Tuning a minibinder against an archaeal UPF0179 protein

The surface this binder covers is a patch of short strands and loops on the UPF0179 protein DRJ38_02500, from a Thermoprotei archaeon. It mixes nonpolar side chains with charged ones and exposed backbone. All structures here are computer models, and every effect on binding is predicted from them rather than measured.

The target sequence is: MAKQKSYESTHPLNRDSENLMKPGKKITLIPLVQARKGEKFIARISLTCRSCPNYSFCAQQLRPGFTYEVKRVRDVKHFCPAAKSYMVIAEVQELPLKIAVLKKYAVEGAIINFPKLQCKRKCSNKIFCLPEGIKSEEKVKILKILPQSLRCPLGYDLAFVLVQPLS

The starting binder, 72 residues in three helices, is: QTLKEQAADLMAMAYGSAAHIYHNSGRITPYARRQVMKLVYEGERLAKKSGLKSAEFDYEARETRRLLRLMN

The two are predicted to dock like this:
């Protein structure tokens, strides 16, 4: 968890301060059937939102492949003609993602520029090596090195890590 | 608002919600699944009570269930 300002080095974190400063806090539109604090969903490329002028601002860009947790539901409703239902504004938290990186980058607590591999091989680990929702050289924080082993057919020395993009 | 209109609205909302979740997430939680099915069941109850006959209603009921199955 990122800490800020000198006062916070010894002060217990409170929920409001921590929430405001957390990376991955976003605002989006969700259908009423998901409008519950604690509800989770995986984001995909939203072709519907991209093609609908009424939802241009609902596209605070969620990262494809990431899971989001509803933290707060606001009272503002918008009718969505494509979904034929009301949507509500929700504050969501981006949850960390499991990815694979070269072991030399797998340092717990480190912030790295994500070094996306130039791999064209069909591989069962591709979704971890080439995550759709993280651009090359994007800053991510390594939160944890995961114990699962990973074998790369091309010989890359990889580790599974849990990361949080900083933007 | 008539019972027929209420039934049609509930089913349209069920279908729209299921379709939105399917295309934008591909997975559904047990909570959201229950909320969608509540709309389906209430829509079907009102359709039966009111005598609604609608190809659109029938399509939406079938597709809502199909989309939910695809997310199992």
């Amino acid at each position: 968890m990122a800490k800020q300002k000198s006062y916070e080095s010894t002060h217990p974190l409170n929920r409001d301060s921590e929430n405001l400063m957390k990376p991955g806090k976003k605002i989006t539109l969700i259908p009423l059937v998901q409008a519950r604090k604690g509800e989770k969903f995986i984001a995909r490329i939203s072709l519907t939102c991209r093609s609908c002028p009424n939802y241009s601002f609902c596209a605070q860009q969620l990262r494809p492949g990431f899971t989001y947790e509803v933290k707060r539901v606001r009272d503002v409703k918008h009718f969505c003609p494509a979904a034929k239902s009301y949507m509500v504004i929700a504050e969501v938290q981006e949850l960390p993602l499991k990815i694979a990186v070269l072991k030399k980058y797998a340092v717990e607590g480190a912030i790295i520029n994500f070094p996306k591999l130039q791999c064209k091989r069909k591989c069962s680990n591709k979704i971890f090596c080439l995550p759709e929702g993280i651009k090359s050289e994007e800053k991510v924080k390594i939160l944890k090195i995961l114990p699962q082993s990973l074998r790369c057919p091309l010989g890359y020395d990889l580790a599974f890590v849990l990361v949080q993009p900083l933007s | 608002q008539t019972l027929k209109e209420q039934a049609a609205d509930l089913m349209a909302m069920a279908y729209g919600s299921a379709a939105h979740i399917y295309h934008n997430s591909g997975r559904i939680t047990p909570y959201a699944r229950r909320q969608v099915m509540k709309l389906v069941y209430e829509g079907e109850r009102l359709a039966k009570k009111s005598g609604l006959k609608s190809a659109e209603f029938d399509y939406e009921a079938r597709e809502t269930r199909r989309l939910l199955r695809l997310m199992n």

The binder meets the target with its first two helices and the loop between them. Each trial makes one or more substitutions in the baseline, the best design so far, and is compared with it. Residues belong to the binder unless marked as the target's.

1. What does Y31K do in the second helix? Y31 lies against the target's R36. With lysine there, the design is predicted to bind much more weakly, and no reliable bound arrangement emerges. An aromatic ring makes a good partner for arginine, whereas lysine probably gives up that packing and sets one positive charge beside another. Y31 stays.

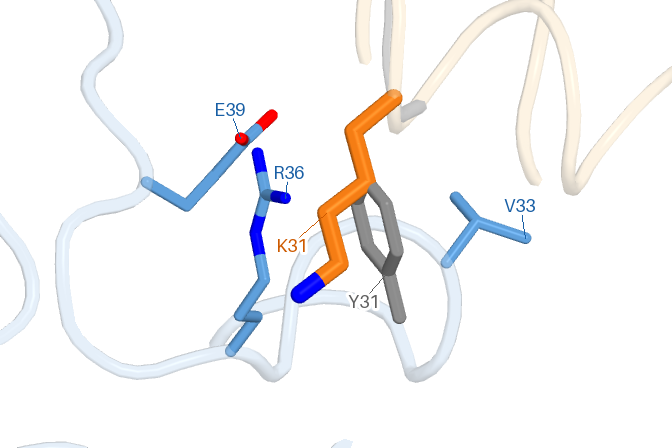
Y31K overlaid on the earlier pose near target V33, R36 and E39, with the old side chain gray, the new one orange and target residues blue. Dashes in these pictures mark polar contacts in a single prediction; some don't hold up in repeat predictions, and the text doesn't count them.

2. How does the first helix respond to H20S+I21V? H20 rests on the target's P31 and M87, and I21 on its P31 and Q34. The pair is predicted to impair binding severely, leaving the binder's placement uncertain. Both replacements are smaller and may leave the proline poorly covered, though their effects cannot be separated.

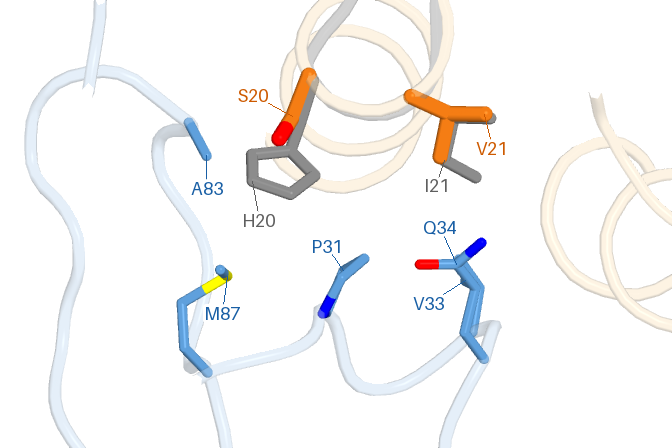
H20S+I21V overlaid on the earlier pose, with target P31, Q34 and M87.

3. What about H20I alone? It again replaces the histidine that touches the target's P31 and M87. This substitution is predicted to be harmless, with no real gain, so the baseline stands. Isoleucine keeps the contact with target P31 and trades M87 for T48 and A83. The position apparently can take a nonpolar side chain in place of histidine.

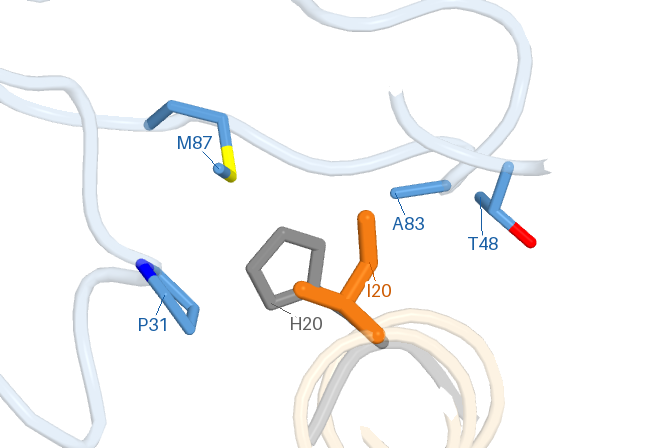
H20I with target P31, T48, A83 and M87.

4. Does H23M make a difference? H23, in the first helix, only grazes the target's R44 and I45. Predicted binding is essentially unchanged, and the substitution is not kept. Methionine just brushes target R44, so probably little is lost or gained at this edge of the interface.

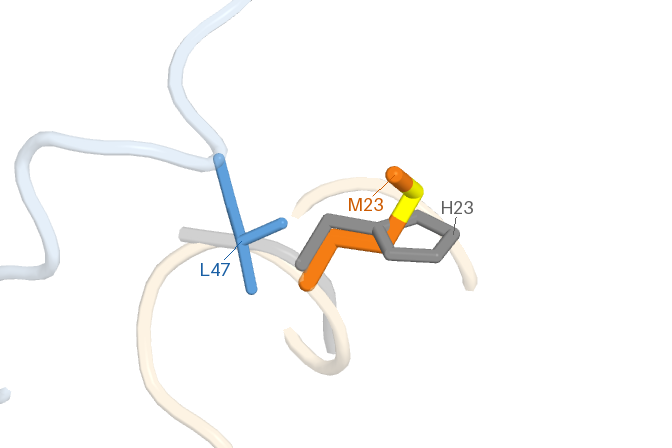
H23M beside target L47.

5. What comes of A12L+N24M+R27K+A32G? A12 lightly touches the target's A83 and K84, and A32 its V33, Q34 and E39. N24 forms a backbone-to-backbone hydrogen bond with target R44, while R27, in the loop, leans on target I42. Together the substitutions are predicted to be very harmful, and the model cannot place the binder with confidence. Glycine may loosen the second helix, or leucine may crowd the interface, but no single change can be blamed.

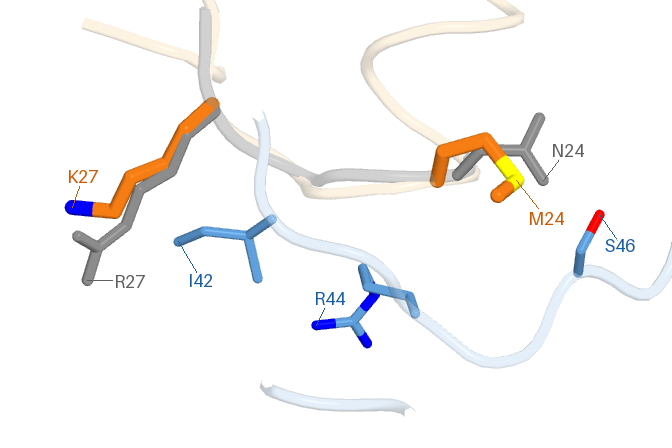
N24M and R27K overlaid on the earlier pose, with target I42, R44 and S46.

6. How much does the added methyl group of S17T matter? S17, in the first helix, sits against the target's V33. The variant is predicted to bind far more weakly and has no dependable docked position. Threonine keeps the hydroxyl but branches right next to the backbone, which suggests that there is little room around the base of this side chain.

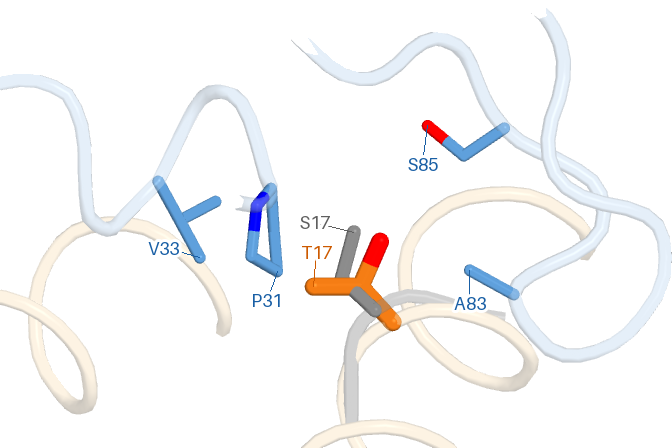
S17T among target P31, V33, A83 and S85.

7. Where does N24R+T29S+Y41N+L70K lead? N24 has its backbone bond to the target's R44, and T29, in the loop, both packs against and hydrogen bonds to target E39. Y41 and L70 have no lasting contact with the target. This design is predicted to bind more tightly and becomes the baseline, with all four substitutions carried forward. R24 keeps the backbone bond, lies against target F41, and hydrogen bonds to target T28 and the backbone of target L29. S29 retains the hydrogen bond to target E39. Arginine's long reach and polar tip are a plausible source of the gain, although N24R is not tested alone.

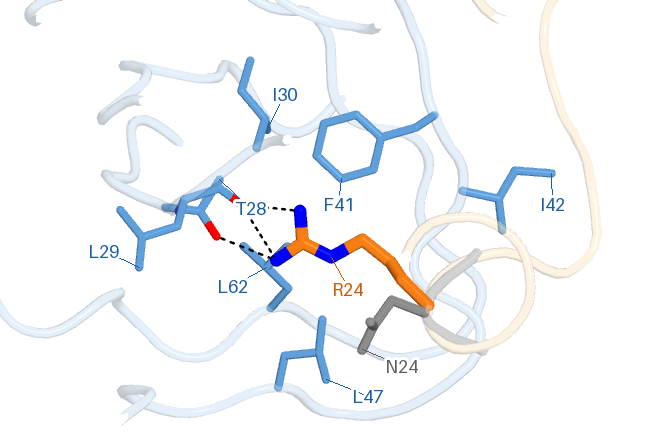
N24R with target T28, L29 and F41.

8. What happens with A19R? A19 is in the first helix and makes no steady contact with the target. The substitution is predicted to impair binding greatly, and no convincing complex forms in the model. The contacts do not explain this, since alanine had none to lose. The baseline keeps A19.

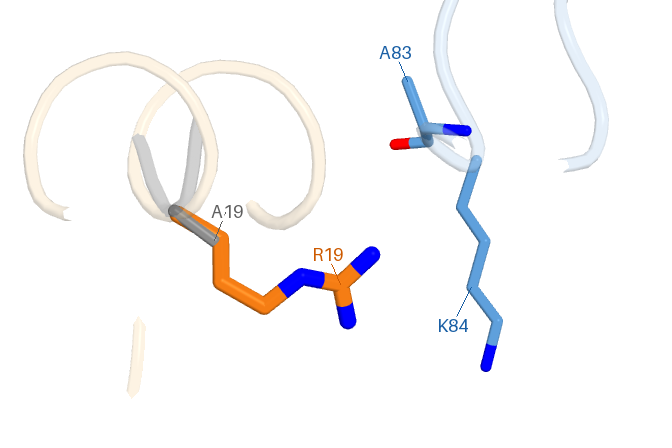
A19R overlaid on the earlier pose, near target A83 and K84.

9. How does A12G+S17N+H20Y+R27Y fare? In the baseline, A12 skims the target's K84, S17 touches its V33, H20 its P31 and R27 its I42. The combination is predicted to bind more weakly and is dropped. G12 still skims target K84, N17 keeps target V33 and adds a hydrogen bond to the backbone of target A83, and S25 now packs against target I42. Neither tyrosine holds a steady contact, however. Losing the packing at positions 20 and 27 may outweigh those gains, and glycine could also weaken the helix.

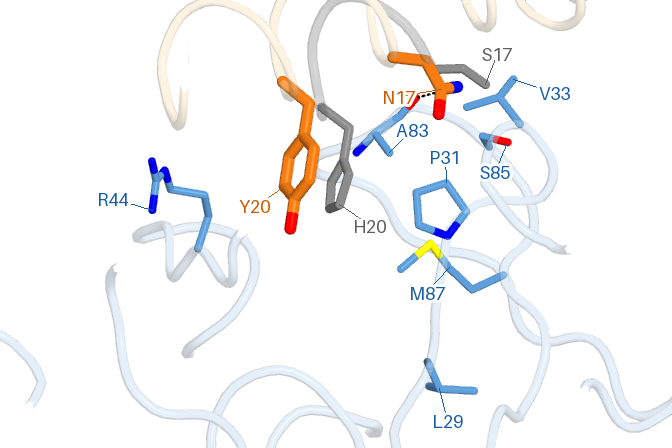
H20Y and S17N with target P31, V33 and A83.

10. What is the effect of M13Y+R24H+S25Y+Y31D? M13 now rests on the target's Y86, and R24 engages its T28, L29, F41 and R44. S25 hydrogen bonds to the backbone of target I42, and Y31 covers target R36. The set is predicted to be very harmful, with no trustworthy binding geometry. Histidine lacks arginine's reach, tyrosine is bulky for a serine's place, and aspartate removes the ring at position 31. Any of these, or M13Y, could outweigh whatever attraction aspartate has for target R36.

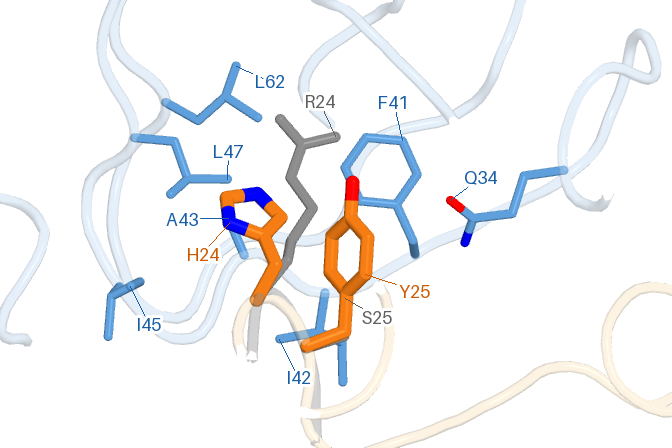
R24H and S25Y overlaid on the earlier pose, with target Q34, F41 and I42.

11. And M13I+L39P? M13 contacts the target's Y86, while L39, in the second helix, makes only glancing contact with target V33. Binding is predicted to be much weaker, and the binder's position is unresolved. Proline within a helix breaks its backbone hydrogen bonding, making L39P a natural suspect, but isoleucine may contribute too.

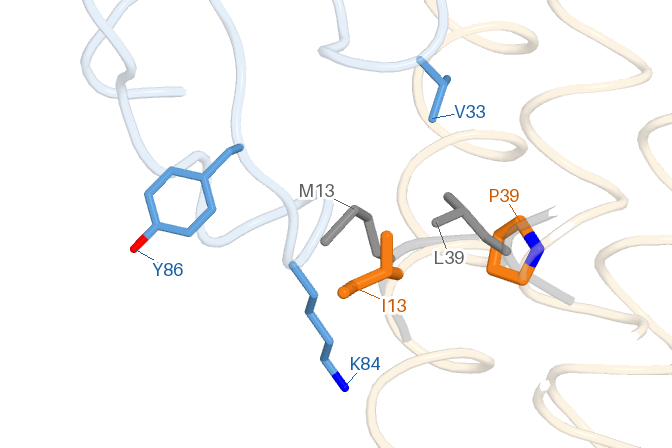
M13I+L39P with target V33, K84 and Y86.

12. What follows from M13V+Y31R? The original residues lie against the target's Y86 and R36, respectively. These changes are predicted to impair binding sharply, again without a well-defined complex. As in trial 1, a positive side chain replaces the ring beside target R36, which could be enough to account for the loss. Valine's share is unknown.

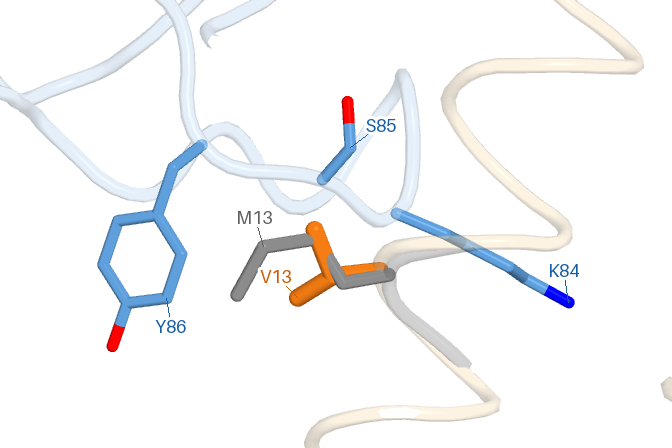
M13V overlaid on the earlier pose, with target K84, S85 and Y86.

13. What does M13Q do by itself? It replaces the first-helix methionine that touches the target's Y86. Glutamine is predicted to improve binding and joins the baseline. Q13 packs against target S85 instead. Elsewhere, H23 gains contact with target L47, and R24 adds a backbone-to-backbone hydrogen bond with target I45. A polar side chain of similar length may let the helix settle a little differently, so some of the benefit could arise away from position 13.

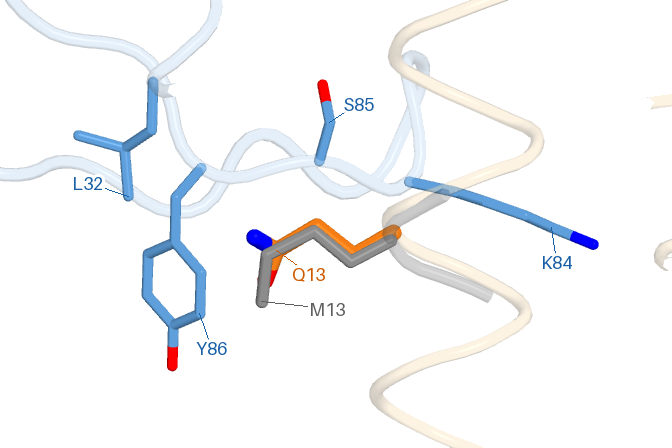
M13Q with target K84, S85 and Y86.

14. How is S17I received? The serine still lies against the target's V33. Isoleucine is predicted to be very harmful, and the binder finds no clear resting place. Like threonine, it branches at its first side-chain carbon. Asparagine, which branches farther out, stayed in contact in trial 9, so crowding near the backbone is the likely problem. S17 remains.

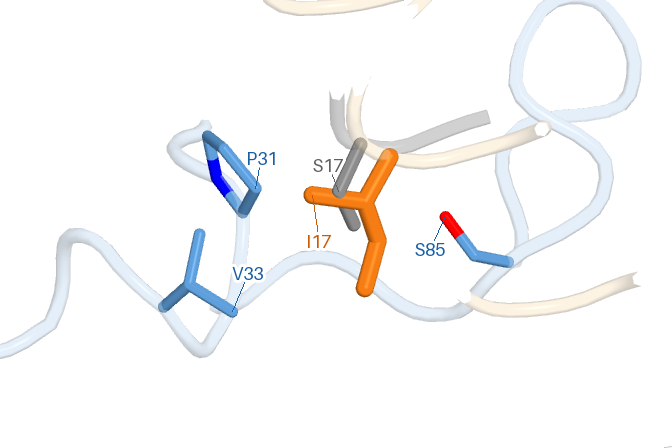
S17I with target P31, V33 and S85.

15. What changes with A32E? A32, in the second helix, is in faint contact with the target's V33, Q34 and E39. The variant is predicted to bind far more weakly, with no credible docking, and is set aside. Glutamate probably needs more space than is available and brings a negative charge close to target E39.

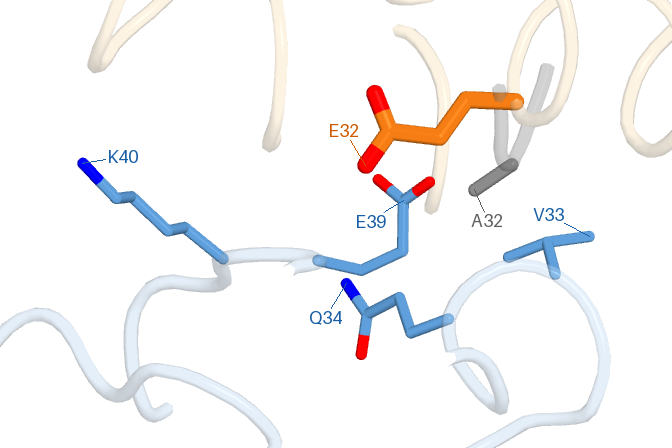
A32E near target V33, Q34 and E39.

16. What does A19R+H20F bring? A19 has no regular target contact, and H20 rests on the target's P31 and M87. The pair is predicted to be helpful, and both substitutions are kept. F20 holds those contacts and adds target A83, while R19 hydrogen bonds to the backbone of target A82. R24 gains a hydrogen bond to target Q34 but loses those to target T28 and L29, and H23 loses contact with target I45. Phenylalanine plausibly suits this nonpolar patch, yet it is not tested alone. Since A19R was predicted to be very harmful in trial 8, its effect seems to depend on its surroundings, perhaps F20 or Q13.

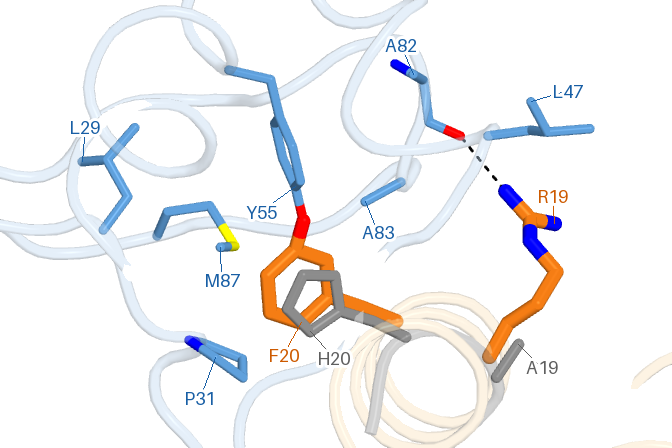
A19R+H20F with target P31, A82, A83 and M87.

The best design overall is the one from trial 16, carrying M13Q+A19R+H20F+N24R+T29S+Y41N+L70K. It is predicted to bind much more tightly than the starting binder, and its interface is modelled with confidence.

Its sequence is: QTLKEQAADLMAQAYGSARFIYHRSGRISPYARRQVMKLVNEGERLAKKSGLKSAEFDYEARETRRLLRKMN

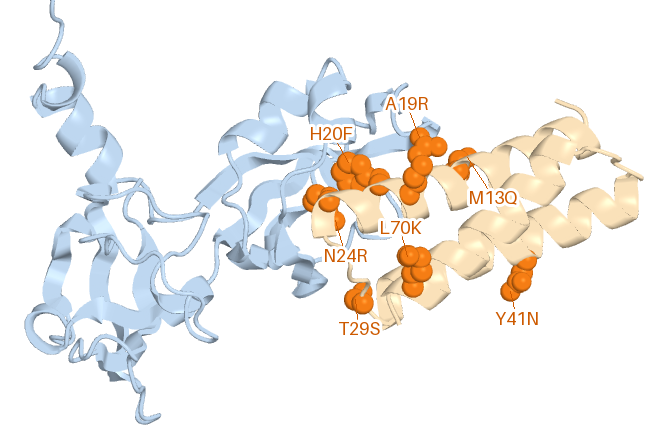
The final complex, with the target pale blue, the binder pale orange and side chains that differ from the start shown as orange spheres.

So what does this target want? The predictions favor nonpolar cover for the target's P31 and its surroundings, supplied by F20 and I21, with Q35 and V36 against target V33. They favor a small serine at position 17, which touches target V33 and hydrogen bonds to target S85, and an aromatic ring at position 31 against target R36.

Around that core, the preferred design uses polar groups. R24 lies on target F41 and bonds to target Q34 and, through its backbone, target R44. S25 bonds to the backbone of target I42, and S29 to target E39. Glutamine is favored over methionine at position 13, while R19, reaching the backbone of target A82, appears useful only in suitable company.

The predictions argue against threonine or isoleucine at position 17, a positive charge at 31 and glutamate at 32. With less certainty, because they come from combined substitutions, they also discourage shrinking positions 20 and 21 together, tyrosine at 20 or 25, and proline inside the second helix.